# A nanobody against CheX, mutation by mutation

A lysine in a glycine-containing loop, with a long aliphatic stem and a charged tip, is the most distinctive residue of this site on chemotaxis protein CheX from Gammaproteobacteria.

Target sequence: MNEKFINVFVDGLVNYFQLLQPLDVEIGTPYLVDNQTPVCHDITGIIGISGKHKGVVYFTAPTAFLAQVAKVQGDQDVSTDNLLDLSGEIANTIAGNARSEFGKQFQISVPLVVEGDPTNLRLPTDVRSYAVPMRCQSMNPVLVVCLERSE

Starting nanobody: QVQLVESGGGVVQPGRSLRLSCAASGSTSSIFMMGWYRQAPGKQRELVASILVADGGTNYADSVKGRFTISRDNSKNTMYLQMNSLKPEDTAVYYCYAWVIDTRNRKHLDIDSYWGQGTQVTVSS

Modelled complex:
């Protein structure tokens, strides 16, 4: 996975969060992660990918971060179920932007959502994953791109 | 855990057809995507076709578009590859593949992949 490929996801995050003022989300530099100790926060939204690439893209964040996103979008419902759905919507938006850039052979799933810590998260050990870190105040949401080419 | 068993490979003449089957067993409810890969001698393994379980969305390699059709029978957990108008360059070992994403009750994220043993397809006169 090269720098130009990962930049599609970075740009998607920048575009998504720049629309959520006054929420100030800083997008950091991607780094390689160890799938045996995957990055995980309170709430995670997941999109499965197939076609020319296969794997998952997931967005993981503290509950408090997702509550602030909901608030700036005018959503009064900060229940766990709604914040789980919001995490799936964020992941879906980023994956949808990637599909627009990569074309129809980048197929995305319906969103999947999970609540939990690293003990509930198992990634394949034979696929390289990249994390795109974010910072918002003291909170550090992360997008994880766990993809490989199918060809 | 998921087990995949291919069948339907064989030796055929150019222009003929074959149908490959892949039966999935075990923890099959969490299968997100299934597909067919092939590996010809001296070449890297390549995607032939894939199908999404949830909505049946398909993807094909350019070299097989219009000739091959992937399908799935959800009730039998079986995937098929209909291979029409076969050419010598389709000669390869064909592998069934499954991607599993298990989020049972929103409390798990187990992502894994499974491969079959492969079935030989030989297209020659």
């Amino acid at each position: 996975m090269n720098e130009k490929f990962i930049n599609v996801f970075v740009d998607g995050l920048v575009n998504y969060f720049q629309l959520l003022q006054p929420l100030d989300v800083e997008i950091g530099t991607p780094y390689l992660v160890d799938n045996q100790t995957p990055v995980c926060h309170d709430i995670t939204g997941i999109i499965g990918i197939s076609g020319k690439h296969k794997g998952v893209v997931y967005f993981t964040a503290p509950t408090a971060f997702l509550a602030q996103v909901a608030k700036v979008q005018g959503d009064q419902d900060v229940s766990t179920d709604n914040l789980l759905d919001l995490s799936g919507e964020i992941a879906n938006t980023i994956a949808g932007n990637a599909r627009s850039e990569f074309g129809k052979q980048f197929q995305i799933s319906v969103p999947l959502v999970v609540e939990g810590d690293p003990t509930n998260l198992r990634l394949p050990t034979d696929v390289r994953s990249y994390a795109v870190p974010m910072r918002c105040q003291s909170m550090n949401p992360v997008l994880v791109v766990c993809l490989e080419r199918s060809e | 855990q998921v087990q995949l068993v291919e069948s339907g490979g064989g030796v055929v003449q150019p222009g003929r057809s074959l149908r490959l089957s892949c039966a999935a067993s075990g923890s099959t409810s969490s299968i997100f995507m299934m597909g067919w890969y092939r590996q010809a001698p001296g070449k890297q393994r390549e995607l032939v076709a894939s199908i999404l379980v949830a909505d049946g969305g398909t993807n094909y390699a350019d070299s097989v578009k219009g000739r091959f059709t992937i399908s799935r029978d959800n009730s039998k957990n079986t995937m098929y590859l209909q291979m029409n108008s076969l050419k010598p360059e389709d000669t390869a070992v064909y592998y069934c593949y499954a991607w599993v994403i298990d989020t049972r009750n929103r409390k798990h994220l187990d992502i894994d992949s499974y491969w079959g043993q492969g079935t030989q397809v030989t297209v020659s006169s």

Nothing here is measured: all structures and effects on binding are computed. Residues are numbered sequentially along each chain, without an antibody scheme. All mutations are in the nanobody, each made on the best design so far.

## 1. F32→H and L109→H

Histidines replace F32 in CDR1 and L109 in CDR3. The starting design has no reliable pose, so their original contacts are unknown. The variant is expected to fall short of the start in binding CheX. It cannot be placed reliably either, leaving the cause open.

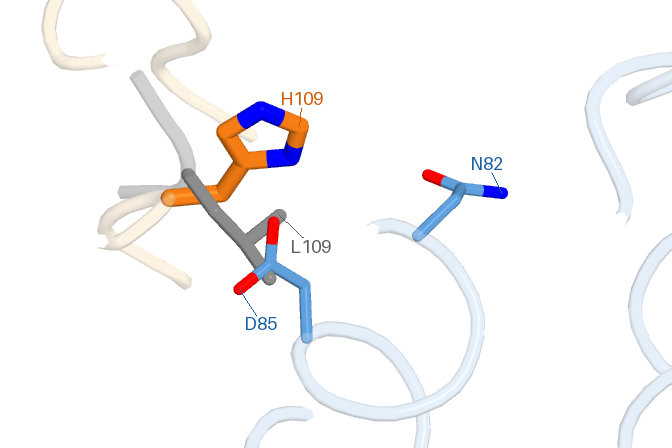
L109→H near target N82 and D85, with designs superposed, the old side chain gray, the new one orange and target residues blue. Each close-up shows one of several predicted models, with close polar atoms joined by dashes; the discussion ignores those that don't recur across predictions.

## 2. I111→F

CDR3's I111, with no established partner, becomes aromatic. Predicted affinity is compromised. The pose remains uncertain, so contacts offer no explanation.

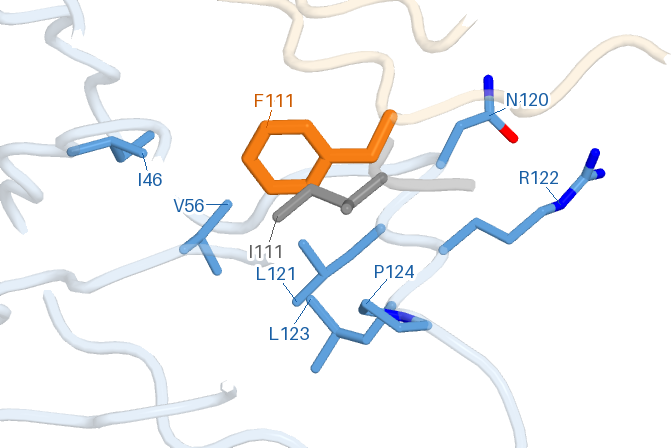
I111→F with target I46, V56, R122 and P124.

## 3. T58→L and I101→F

T58 in CDR2 and I101 in CDR3, neither with known contacts, become larger and more hydrophobic. As modeled, the pair appears to impair binding. No dependable pose emerges, and neither mutation can be singled out.

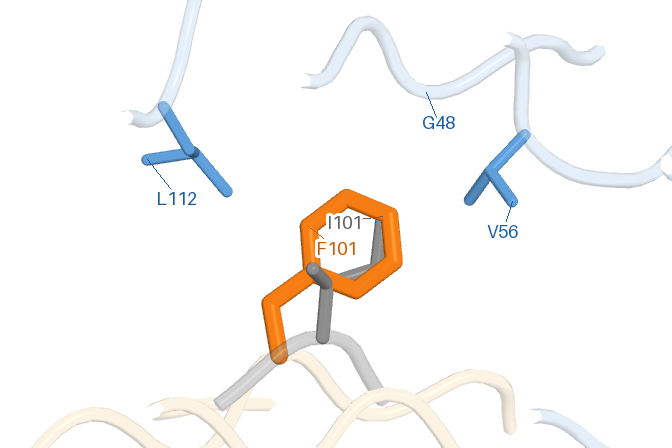
I101→F with target G48, V56 and L112.

## 4. I101→T and I111→M

Two CDR3 isoleucines, their partners still unknown, become a small polar residue and a flexible one. This likely disfavors complex formation. Placement is again unresolved, and the starting design stays.

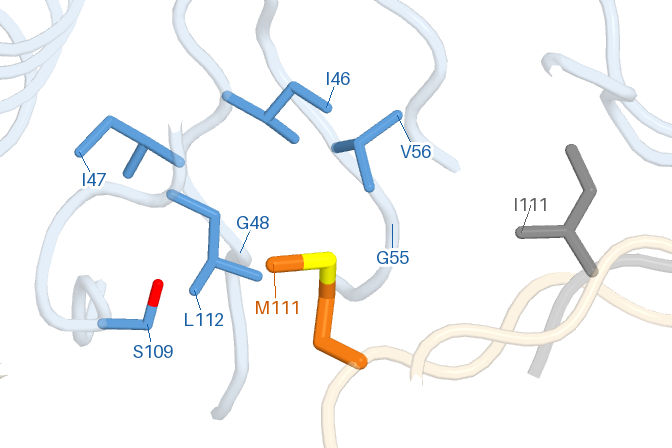
I111→M near target I46, G55 and V56, with designs superposed.

## 5. W99→F

CDR3's W99, also without defined contacts, shrinks to a single ring. The predicted interaction gains a great deal of strength, and F99 is carried forward.

A credible pose now appears, with F99 against target G55. Glycine has no side chain, so a flat ring can lie close to its backbone. Tryptophan may be too bulky for that space.

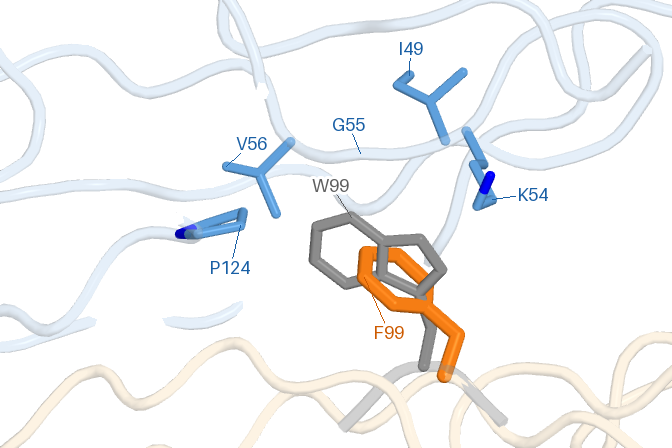
W99→F with target K54, G55 and V56.

## 6. L52→I

L52 in CDR2 rests against target S50 and Q107. With isoleucine here, the variant is expected to surpass the best design so far in binding, and it is kept. I52 touches the same residues, so the contacts do not explain the gain. Branching nearer the backbone may give a closer fit.

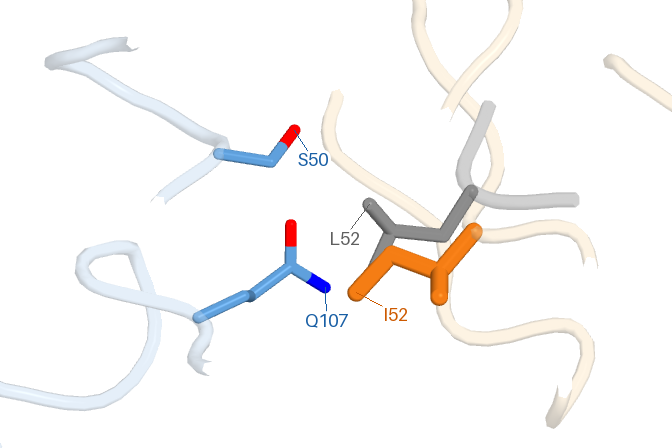
L52→I with target S50 and Q107.

## 7. I101→F and D110→E

Both CDR3 side chains grow: I101 lies against target V56 and L112, and D110 against target R122. Predicted affinity is severely compromised. The variant has no trustworthy pose. A ring at 101 may crowd the target's strands, but the two effects cannot be separated.

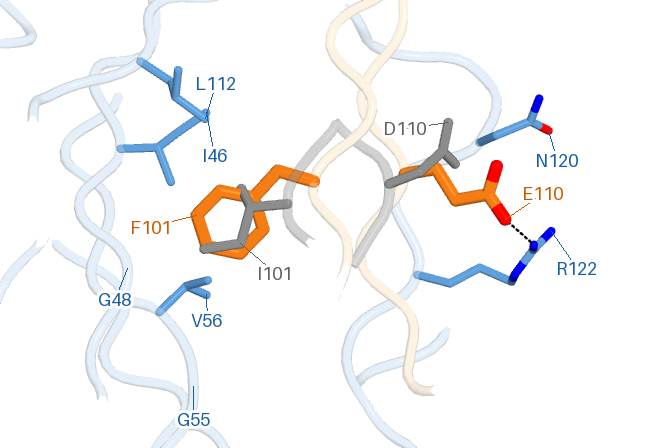
I101→F and D110→E with target V56, L112 and R122.

## 8. M33→F and H108→F

M33 in CDR1 touches target S50, while H108 in CDR3 contacts and hydrogen-bonds to target N120. In the model, two phenylalanines here appear to enhance binding, and both are carried forward.

F33 keeps S50 and reaches target K54, to which the nanobody's Y97 gains a hydrogen bond. F108 stays against N120 without the hydrogen bond. Better enclosure of the lysine is a plausible reason, though the credit belongs to the pair.

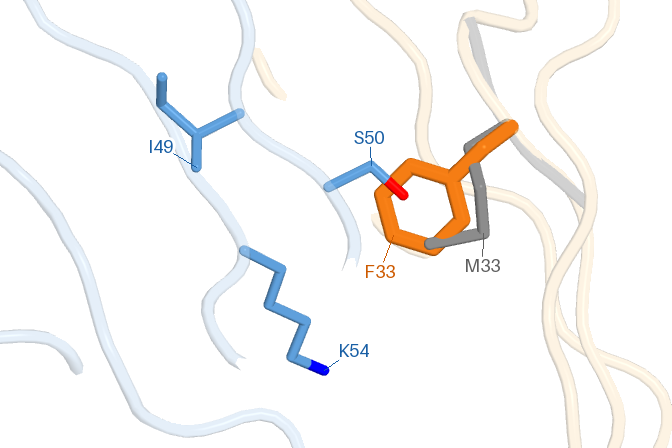
M33→F with target I49, S50 and K54.

## 9. F32→L

F32 in CDR1 covers target G48, I49, S50 and S109. Leucine here likely disfavors complex formation strongly.

L32 touches only target L112. The nanobody's F33 takes over G48, I49 and S109 but leaves K54, I52 loses target S50, and framework Y37 loses its hydrogen bond to the backbone of target S150. The ring at 32 seems to hold its neighbors in register.

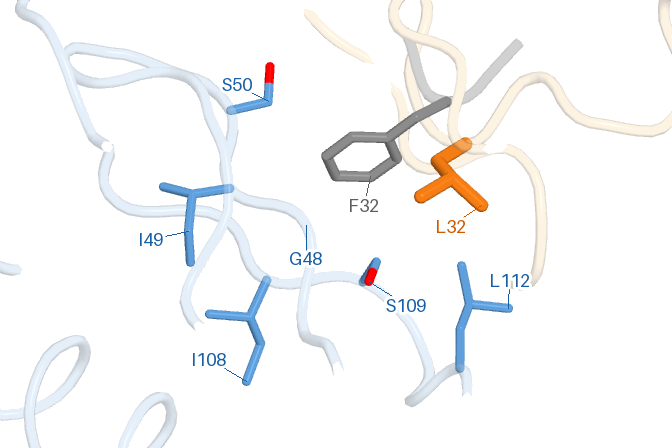
F32→L with target G48, I49, S50, S109 and L112.

## 10. F99→N

F99, the ring on target G55, becomes a small amide. The modeled interaction loses much of its strength. No reliable pose remains, probably because asparagine offers too little nonpolar surface to cover the glycine.

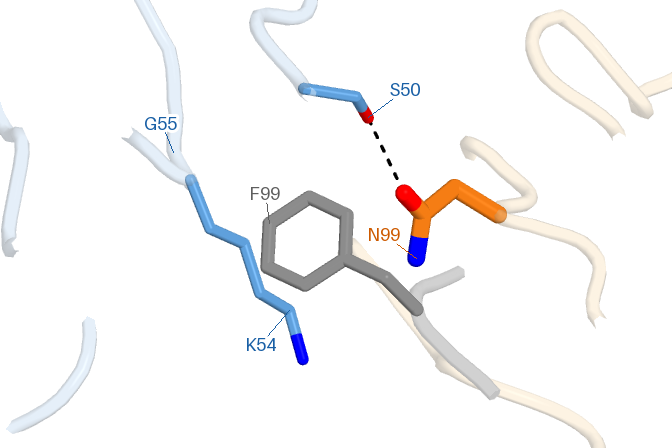
F99→N with target S50, K54 and G55.

## 11. F99→L

The same ring on target G55 now becomes aliphatic. The variant is expected to fall far short of the best design so far in binding.

L99 still touches G55, but the framework shifts: Y37 and L47 lose their contacts with target S150 and gain ones with target K54 and G51, respectively. Taken with tryptophan and asparagine, this suggests that position 99 needs a flat ring of moderate size.

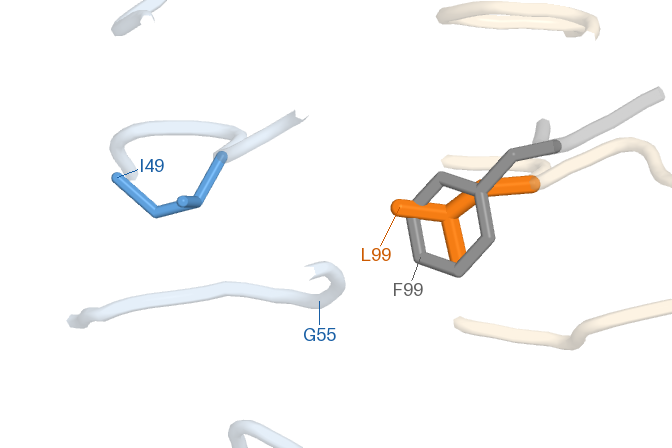
F99→L with target I49 and G55.

## 12. R106→M

R106 in CDR3 forms a salt bridge with target D81, leans on target V113 and shares a backbone hydrogen bond with target E115. With methionine, predicted affinity is heavily compromised.

M106 touches only target V114, and Y37 again loses its bond to target S150. The arginine's charge probably pins this stretch of the loop, which a neutral chain cannot do.

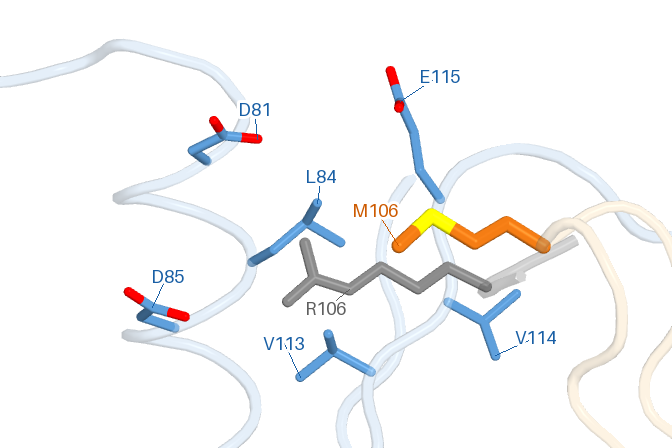
R106→M with target D81, V113, V114 and E115.

## 13. Y97→R

Y97 in CDR3 both lies against target K54 and hydrogen-bonds to it. Modeled as arginine, it appears to impair binding greatly. The pose becomes unreliable. A likely reason is that arginine brings positive charge to the lysine while removing the ring and hydroxyl that suited it.

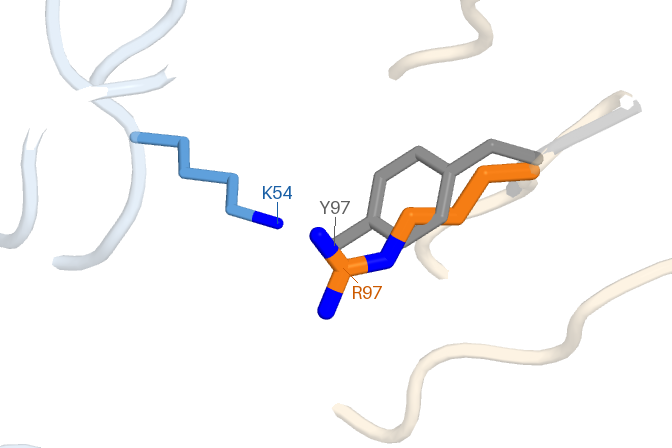
Y97→R near target K54, with designs superposed.

## 14. I101→P

I101 bridges target V56 and L112. Proline here is likely to disfavor complex formation sharply. The model no longer settles on a pose. Proline has less reach, lacks a backbone NH and may distort CDR3. Together with the paired phenylalanine and threonine variants, this hints at a need for isoleucine's size and shape.

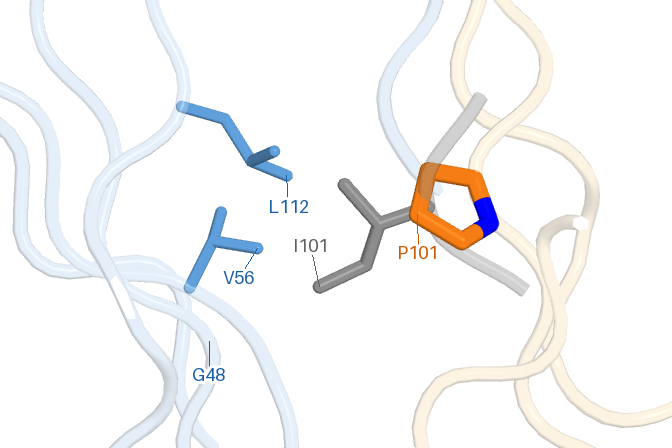
I101→P near target G48, V56 and L112, with designs superposed.

## 15. D110→R

D110 now forms a salt bridge with target R122 as well as touching it. With the charge reversed, the predicted interaction keeps about the same strength, and D110 stays.

R110 remains against R122 despite their like charges. The salt bridge thus seems to contribute little, perhaps because water screens it.

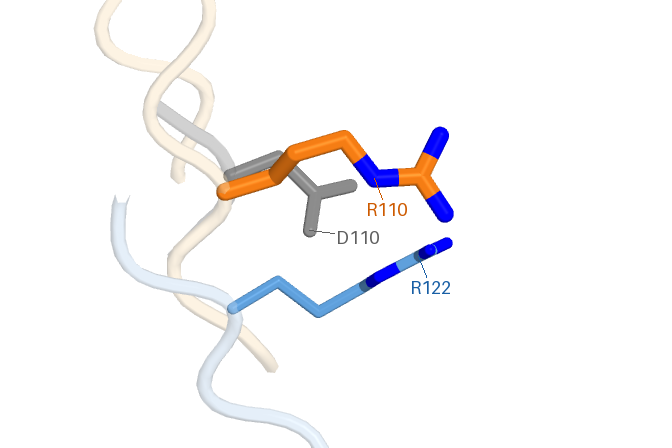
D110→R with target R122.

## 16. F32→W

F32, spread over target G48, I49, S50 and S109, receives a larger ring. The variant is expected to bind far less well than the best design so far.

W32 keeps G48 and S109 but trades I49 and S50 for target I108, and Y97 loses its hydrogen bond to target K54. Considering leucine too, the space seems closely matched to phenylalanine.

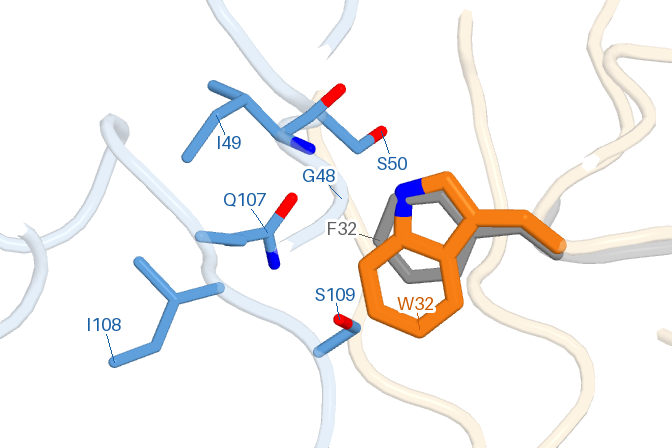
F32→W with target G48, I49, S50, I108 and S109.

## 17. L109→G

L109 in CDR3 sits against target I46 and L121, and its backbone hydrogen-bonds to those of target N120 and R122. With glycine, predicted affinity is essentially unaltered, and L109 stays.

The pose differs, however, with the G109 backbone bonding to target K54. The tie therefore does not show that leucine is dispensable in the original arrangement.

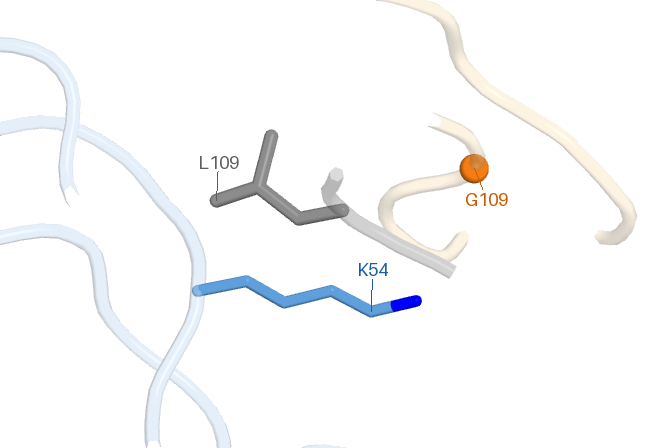
L109→G near target K54, with designs superposed.

## What the predictions favor

The best design overall is variant 8, carrying W99→F, L52→I, M33→F and H108→F. It has a confidently modeled interface and is predicted to bind far better than the start.

Final nanobody: QVQLVESGGGVVQPGRSLRLSCAASGSTSSIFFMGWYRQAPGKQRELVASIIVADGGTNYADSVKGRFTISRDNSKNTMYLQMNSLKPEDTAVYYCYAFVIDTRNRKFLDIDSYWGQGTQVTVSS

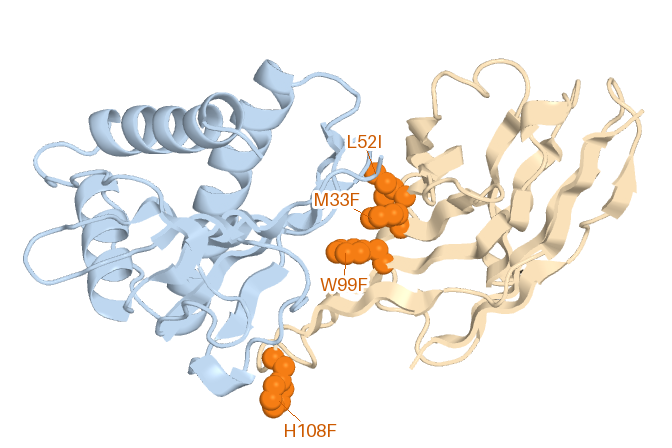
The final complex, with CheX pale blue, the nanobody pale orange and the mutated side chains as orange spheres.

The predictions favor phenylalanine over the target's glycines: F32 at G48 and F99 at G55. Target K54 suits aromatic neighbors and a hydrogen-bonding hydroxyl, supplied by Y97 and F33, although F33 is only tested together with F108. Isoleucine is favored at 52, against target S50 and Q107, and at 101, against target V56 and L112. R106 provides a positive partner for target D81. The backbones of L109 and I111 pair with the target around R122, while the charge at 110 appears to matter little.

The changes to avoid, on these predictions, are tryptophan or leucine at 32 and 99, asparagine at 99, arginine at 97, proline at 101 and loss of the charge at 106.